# Substitutions in a minibinder against a DUF4283 protein

The target is a DUF4283 domain-containing protein from Linum trigynum: MGSSKDNDQVLVFDDEDVEESMACTRLSLIGRLFMDNMPVALLQRIVNNLWRCRSPVAVLEADMGLLQFLFNDEAYRDRVLQKAPWIIKDHVLMLMEWEPVTEELFHRLAWVPF

The starting design is a helical minibinder of 74 residues: SAARRQRYLARSLRFAEEQRASGRSVQDIFEAVLAGARAKGLSRREMRDVLQPVVVVSGSDEAEEIYRRIVEAL

Co-folded model of the target and the binder:
């Protein structure tokens, strides 16, 4: 008889709720950091200290070296976007509303120097 | 699909947060996510995606090393 109760949980993936997928999209930004080799864990600590969101923002890798920022609150996401671009360790972080990554999107996340 | 990827990432992130808050080890959380991914039949790309939240929540060098080891074995 098994007795390891609380730590036997396995994650179950379910396809049931398209609305949750749409909510996740509304809570995300896609970004391009113009700095090579920034570890995602370090970036996450930096932006959470910088943005001071009520709930921690998750920073995830996306295709083409882009980054996804997943918020728990749409108002905080919108404020972070409105104040973009951001400076992270003297490098530019360009942000936009989340979209599936394409070559067109990648080029739209351009930093235009002087 | 992009919609499915977003759903699975959000679900994995919530799970990793809950499991870490309960005191579960990083290794055990990775194994729990991987077990769920295999049971659902996720592709290798999808498995890589859903393991990222465990790294994010843990934020440690140990978590990154475990992640790389698992991904290389996929």
């Amino acid at each position: 008889m098994g007795s390891s109760k609380d730590n036997d949980q396995v994650l179950v993936f379910d396809d049931e709720d398209v609305e949750e997928s749409m909510a996740c999209t509304r809570l995300s930004l896609i970004g391009r950091l113009f700095m090579d080799n920034m570890p995602v864990a370090l970036l996450q600590r930096i932006v959470n200290n910088l943005w001071r969101c009520r709930s921690p923002v998750a920073v995830l890798e996306a295709d083409m070296g882009l980054l996804q920022f997943l918020f728990n609150d749409e108002a905080y996401r919108d404020r972070v976007l409105q104040k973009a671009p951001w400076i992270i360790k003297d490098h530019v972080l360009m942000l936009m509303e989340w979209e599936p990554v394409t070559e067109e999107l990648f080029h739209r996340l351009a930093w235009v120097p002087f | 699909s992009a919609a499915r990827r977003q759903r699975y990432l959000a679900r994995s992130l919530r799970f990793a947060e809950e499991q870490r808050a309960s005191g579960r080890s990083v290794q055990d959380i990775f194994e729990a996510v991987l077990a769920g991914a295999r049971a659902k039949g996720l592709s290798r790309r999808e498995m890589r995606d859903v393991l990222q939240p465990v790294v994010v929540v843990s934020g440690s060098d140990e978590a990154e090393e475990i992640y790389r080891r698992i991904v290389e074995a996929l």

The site includes a target loop, D8 to D17, that mixes hydrophobic and acidic residues, the helix that follows it, strands bearing A58, L60 and Q68, and a loop with W98 and P100. All structures and binding changes here are computational predictions, not observations.

Each design is made from, and compared with, the best one so far, called the reference. From here on, residues belong to the binder unless marked as the target's.

## 1. What does V56L do in helix 3?

V56L leaves predicted binding essentially unchanged. Valine only grazes target A58, while the longer leucine rests against target P56 and V57. The added packing brings no clear benefit, so the starting design remains the reference.

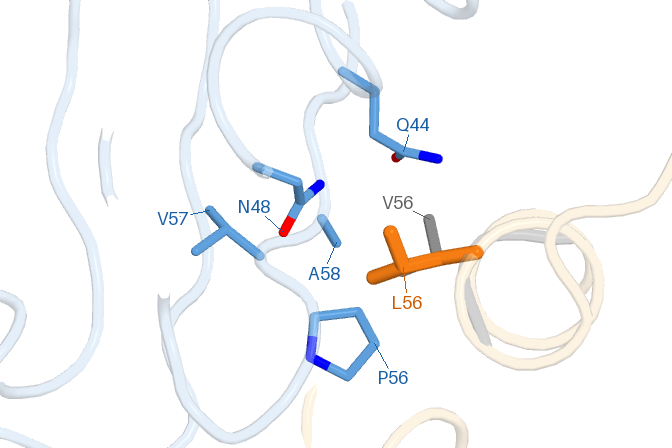
V56L near target P56, V57 and A58, with the old binder overlaid on the new pose, the old side chain gray, the new one orange and target residues blue. Each close-up shows one of several predicted models, with close polar atoms joined by dashes; the description keeps to bonds found in a majority of the models.

## 2. How does F15Y+V56Y compare?

F15Y+V56Y comes out about level in the prediction and is not kept. In helix 1, Y15 retains phenylalanine's contact with target L11 but trades packing against target Q9 and V10 for a hydrogen bond to the target Q9 backbone. Y56 lies along target P56 to A58 and bonds to the target P56 backbone. Hydrogen bonds from Q6, Q19 and R24 disappear, perhaps offsetting these gains.

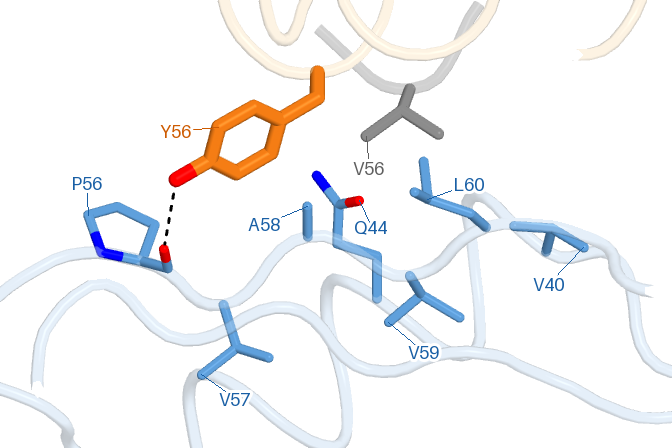
V56Y beside target P56, V57 and A58.

## 3. What follows from Y8E in helix 1?

With Y8E, predicted binding is improved. Tyrosine lies against target F13 and hydrogen-bonds to target D15; glutamate keeps only the first contact. Elsewhere, A2 meets target W98 and Q52 bonds to target Q44. The local contacts do not explain the gain, though the binder may sit slightly differently. Y8E enters the reference.

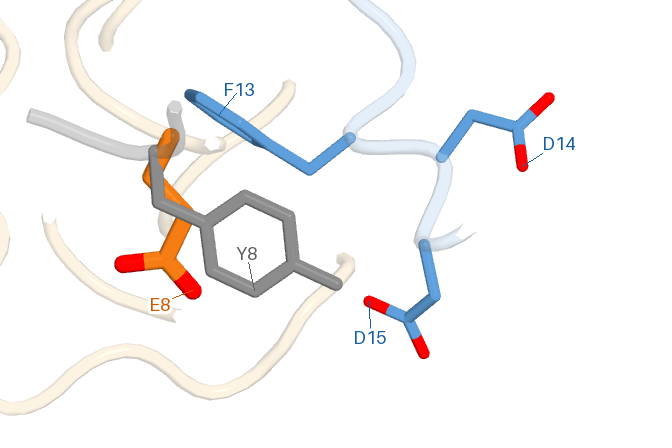
Y8E with target F13, D14 and D15.

## 4. What is the effect of A10G+E18R?

A10G+E18R is far superior by the score and becomes the reference. Both positions are in helix 1. Alanine presses against target E20, whereas glycine just brushes target E20 and C24. Position 18 has no lasting contact before or after, but neighbouring Q19 gains a hydrogen bond to the target D8 backbone.

Removing a methyl group may let the helices settle together, and arginine may suit the acidic target at a distance. Neither substitution is tested alone, so neither can take the credit.

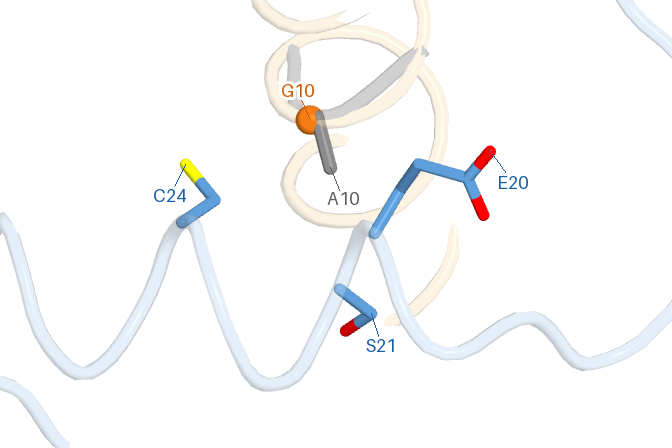
A10G facing target E20, S21 and C24.

## 5. How does the design respond to Q6E?

The predicted effect of Q6E is strongly negative. In the reference, this helix 1 glutamine touches target S21 and W98 and hydrogen-bonds to target T25 and Q68. Glutamate has a similar shape, but its side chain is charged and cannot donate a hydrogen bond, which probably suits these partners poorly. The variant cannot be placed reliably on the target and is dropped.

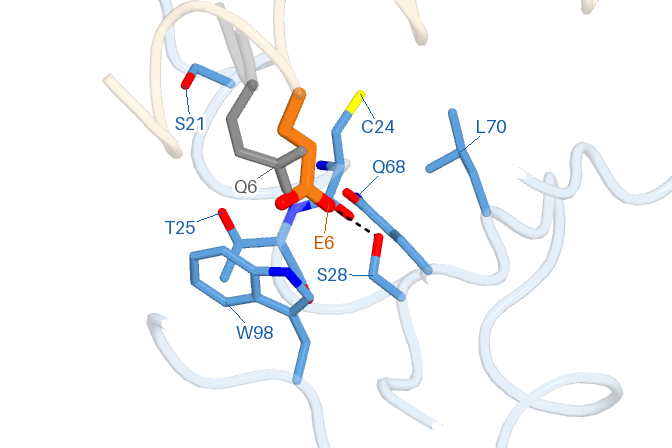
Q6E among target S21, T25, Q68 and W98.

## 6. What about Q6E+V56M?

Q6E+V56M comes out behind in the prediction, and the reference stands. E6 keeps the bond to target Q68 and the contact with target W98, but loses target S21 and touches target T25 without bonding. A2 loses target W98 and P100. M56 adds target L70 and F71 to valine's contacts with target A58 and N72. The setback is smaller than with Q6E alone, so this wider packing may partly compensate.

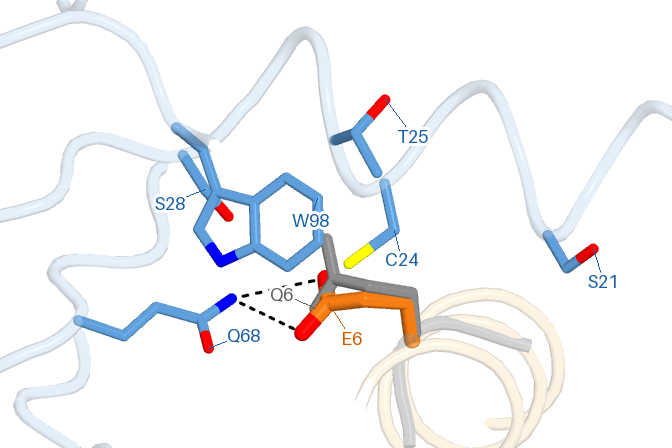
Q6E surrounded by target T25, Q68 and W98.

## 7. Where does A2I+V33A lead?

A2I+V33A sharply reduces predicted binding and is discarded. In the reference, A2 in helix 1 sits against target W98 and P100, and V33 in helix 2 meets target L11. Isoleucine might crowd the first spot, or alanine might leave a gap at the second. With two substitutions and no dependable pose, the cause stays open.

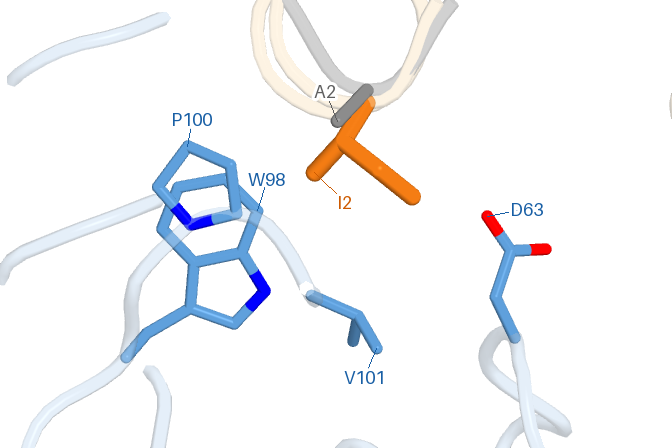
A2I near target W98 and P100, with the variant overlaid on the earlier design's pose.

## 8. What happens with G10S+E64L?

The modelled interaction gets much weaker with G10S+E64L, so neither is kept. In the reference, G10 skims target E20 and C24, and E64 in helix 4 scarcely reaches target P56. The variant's placement is uncertain. Serine may take up needed room between the helices, but the leucine could also be responsible.

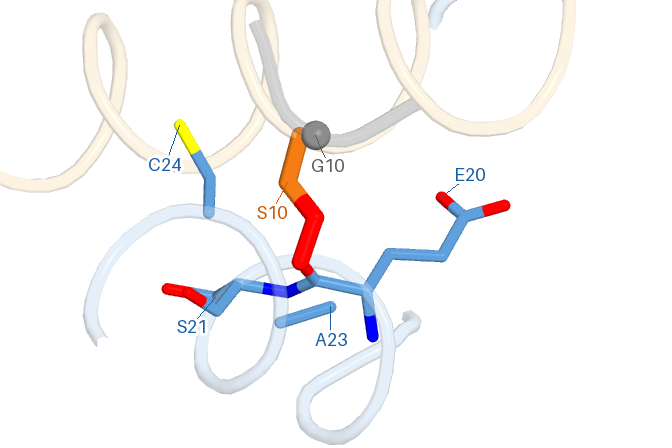
G10S opposite target E20, S21, A23 and C24.

## 9. How does L9S fare?

L9S is far inferior by the score, and leucine stays. L9 reaches from helix 1 to both C24 on the target's helix and L60 on a target strand. A small, polar serine probably cannot fill this hydrophobic space, although there is no trustworthy pose to show it.

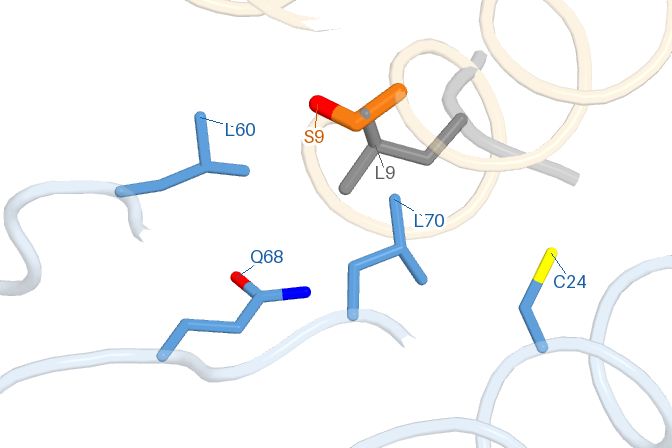
L9S with target C24, L60, Q68 and L70.

## 10. What does R24N+R45M change?

Predicted binding is greatly reduced by R24N+R45M, and the reference is retained. R24, in a loop, touches target Q9 and hydrogen-bonds to its backbone; R45, in helix 3, bonds to the target E61 backbone. Asparagine is shorter, methionine cannot donate such a bond, and two positive charges vanish beside an acidic target. Any of these could matter, and no reliable complex emerges to distinguish them.

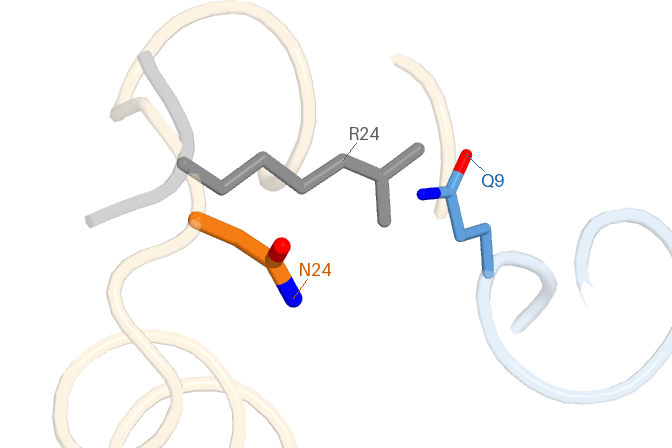
R24N next to target Q9.

## 11. How does E8L+G10W turn out?

E8L+G10W falls far behind in the prediction and is set aside. L8 contacts target F13 as glutamate does. Where glycine hardly meets the target, W10 lies against target C24 and L27. Q6 swaps its bond to target T25 for bonds to target C24 and S28, L9 loses target C24, and R45 loses its bond to target E61. The bulky ring plausibly displaces helix 1, though E8L may contribute.

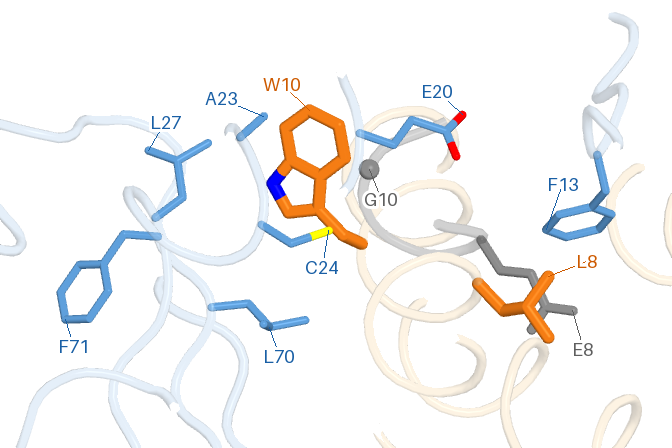
E8L+G10W with target F13, E20, C24 and L27.

## 12. What comes of R14D?

R14D weakens the modelled interaction, so arginine stays. R14 extends from helix 1 to target E20, while aspartate makes no persistent contact. Its short reach and repulsion from that glutamate are likely reasons. P53 gains target L70, but A2 loses target W98 and L9 loses target C24.

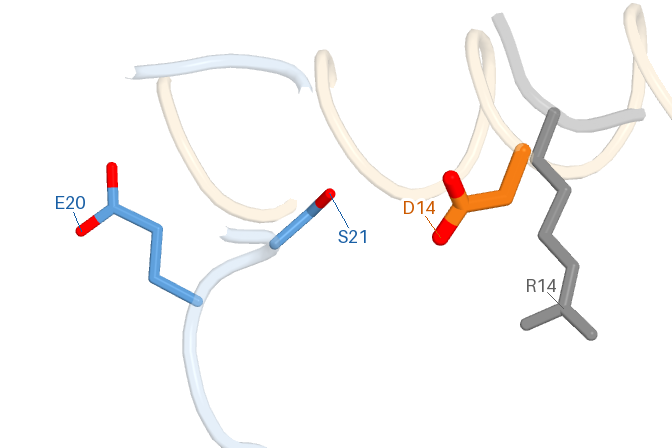
R14D near target E20 and S21.

## 13. What is the result of L9M?

L9M has a large negative predicted effect and is not adopted. Methionine touches target C24 and L60, just as leucine does. Some packing appears elsewhere, while A2 loses target W98 and Q52 its bond to target Q44. These shifts do not readily explain so large a drop. Together with L9S, the result suggests that leucine's branched shape matters as well as its hydrophobicity.

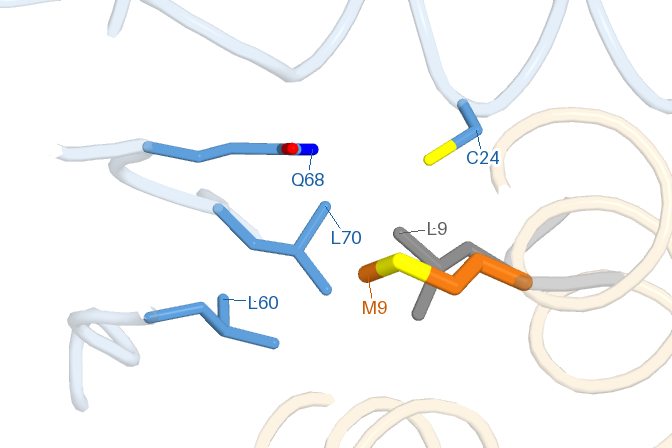
L9M amid target C24, L60, Q68 and L70.

## 14. What does A3E do at the start of helix 1?

A3E comes out ahead in the prediction and is carried forward. Alanine grazes target S21; glutamate grazes target S21 and P100. Such faint contacts do not account for the gain. A negative charge near a helix's N-terminus often stabilizes it, which is one possible reason.

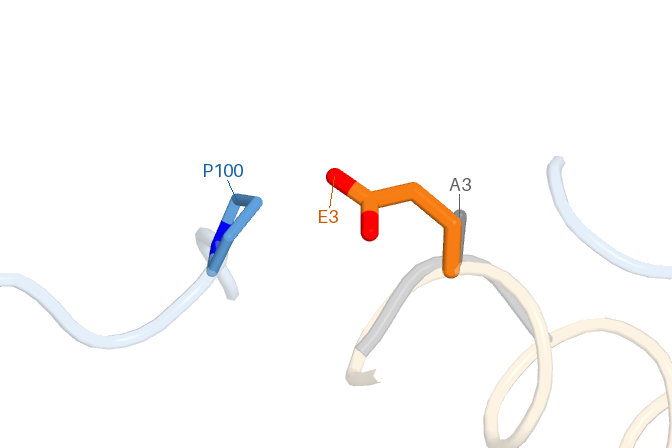
A3E beside target P100.

## 15. How does L13Y compare?

L13Y is inferior by the score and is left out. This helix 1 leucine only just reaches target L27 and N72, whereas tyrosine rests on the first and hydrogen-bonds to the second. P53 and V56 also gain contacts, but A2 loses target W98 and R14 loses its salt bridge to target E20. Accommodating the ring may cost more than the new contacts return.

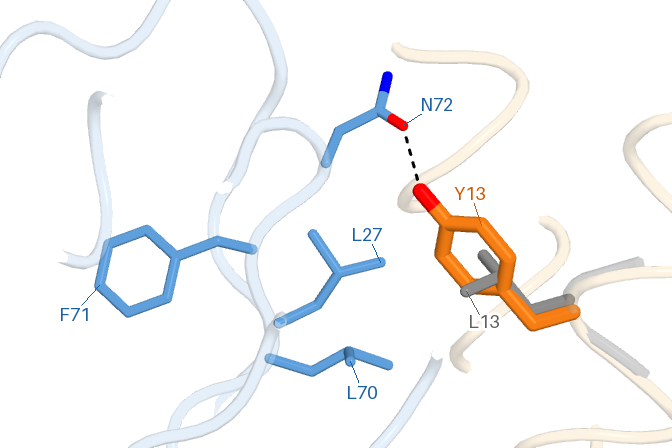
L13Y with target L27, L70, F71 and N72.

## 16. What happens when E8Y restores the starting residue?

Predicted binding is reduced by E8Y, so glutamate remains. Both side chains meet target F13, and tyrosine regains its hydrogen bond to target D15. The contacts leave the preference unexplained, but it agrees with design 3: an extra hydrogen bond need not improve a prediction.

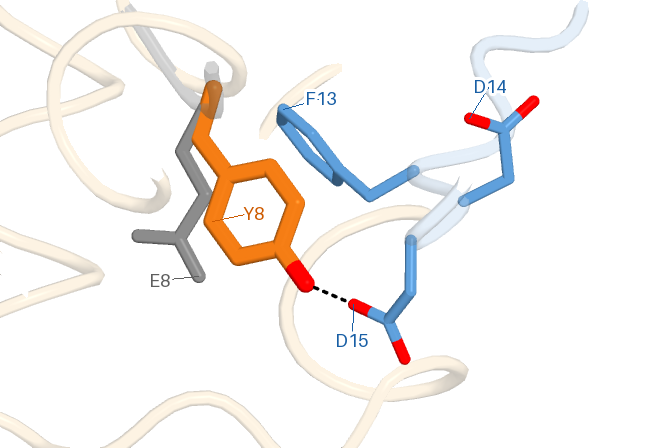
E8Y alongside target F13, D14 and D15.

## 17. What about E8Y+M47K?

E8Y+M47K has a negative predicted effect, and the reference holds. Y8 again keeps the contact with target F13 and adds the bond to target D15. Position 47, in helix 3, has no stable target contact as either residue. The outcome resembles E8Y alone, with no evident compensation from lysine.

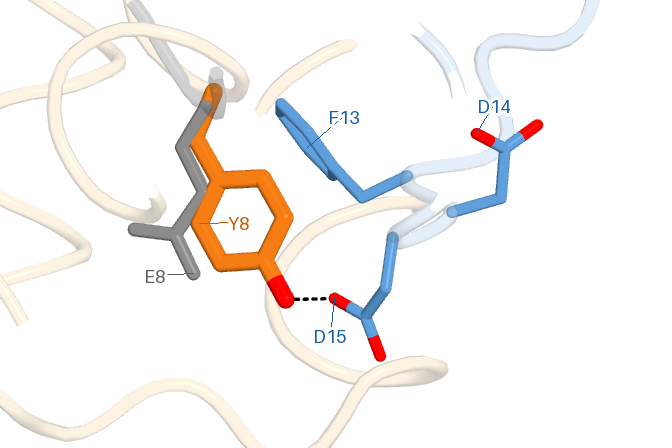
E8Y near target F13, D14 and D15.

## 18. How does the design respond to V56T?

V56T makes the modelled interaction much weaker and is rejected. Valine contacts target A58 and N72; threonine keeps only the latter, and the salt bridge from R11 to target E20 is lost. The two side chains are similar in size, so replacing a methyl with a hydroxyl is the likely cause. Leucine, tyrosine and methionine, apparently tolerated in earlier designs, all offer more nonpolar surface.

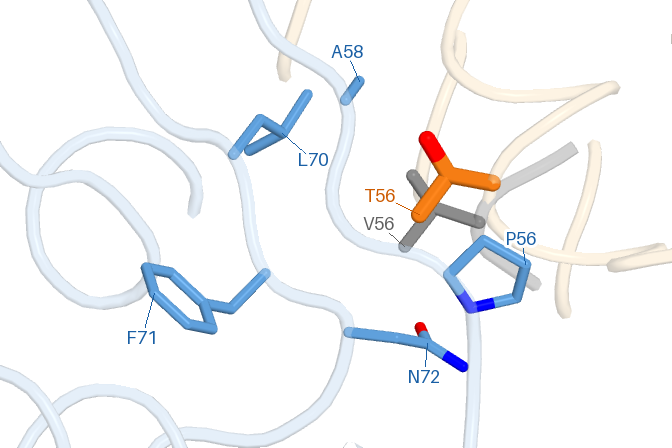
V56T with target A58, L70 and N72.

## 19. What is the effect of S12A?

With S12A, predicted binding is about the same, and the reference is kept. Either residue sits against target F13 from helix 1, suggesting that the hydroxyl adds little. R7 loses its contact with target D17 at no clear cost.

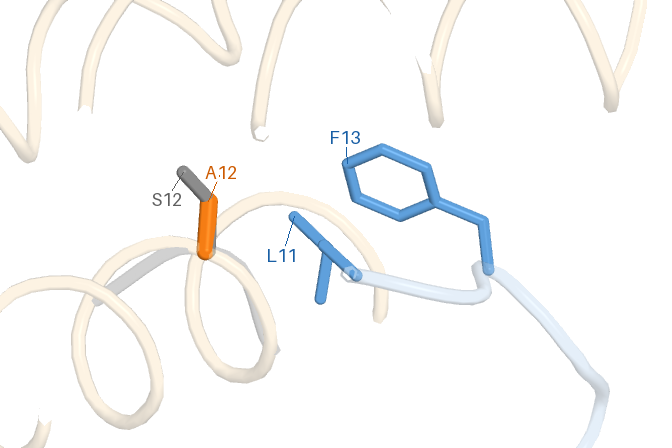
S12A beside target L11 and F13.

## The final design and what the target wants

The best overall is design 14, which carries A3E+Y8E+A10G+E18R. It is far superior to the start by the score, and its interface is predicted with confidence.

Its sequence is: SAERRQRELGRSLRFAERQRASGRSVQDIFEAVLAGARAKGLSRREMRDVLQPVVVVSGSDEAEEIYRRIVEAL

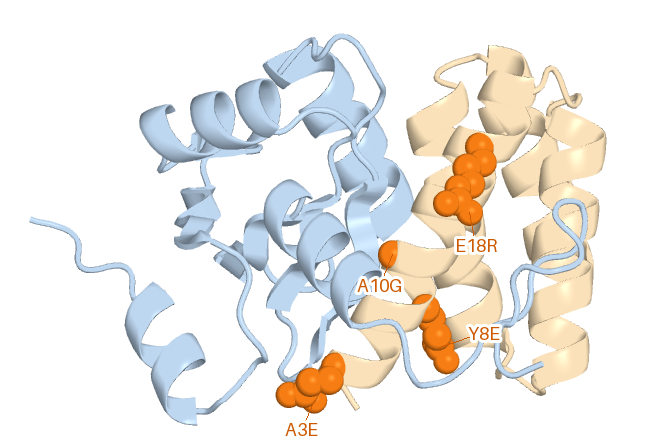
The whole final complex, with the target pale blue, the binder pale orange and side chains that differ from the start as orange spheres.

Helix 1 carries much of the modelled interface. The predictions favor glutamine at position 6, a neutral hydrogen-bond partner for target T25 and Q68, and leucine at 9, between target C24 and L60. They favor arginine over aspartate at 14, facing target E20, and nonpolar surface at 56 in helix 3, near target A58. Glutamate is preferred over alanine at 3 and over tyrosine at 8, for reasons the contacts do not reveal.

Glycine at 10, alanine at 2, valine at 33 and arginine at 18, 24 and 45 are supported only by paired substitutions. In the final model, F15, V33, L42 and V50 cover the target's hydrophobic loop residues, while R11, R14, K40 and R45 form salt bridges with its acidic side chains, though several of these positions are untested.

The predictions argue against acidic residues at 6 or 14, serine or methionine at 9, tyrosine at 13, threonine at 56 and probably added bulk at 10. Overall, they favor side chains that match the local shape and charge over those that simply add contacts.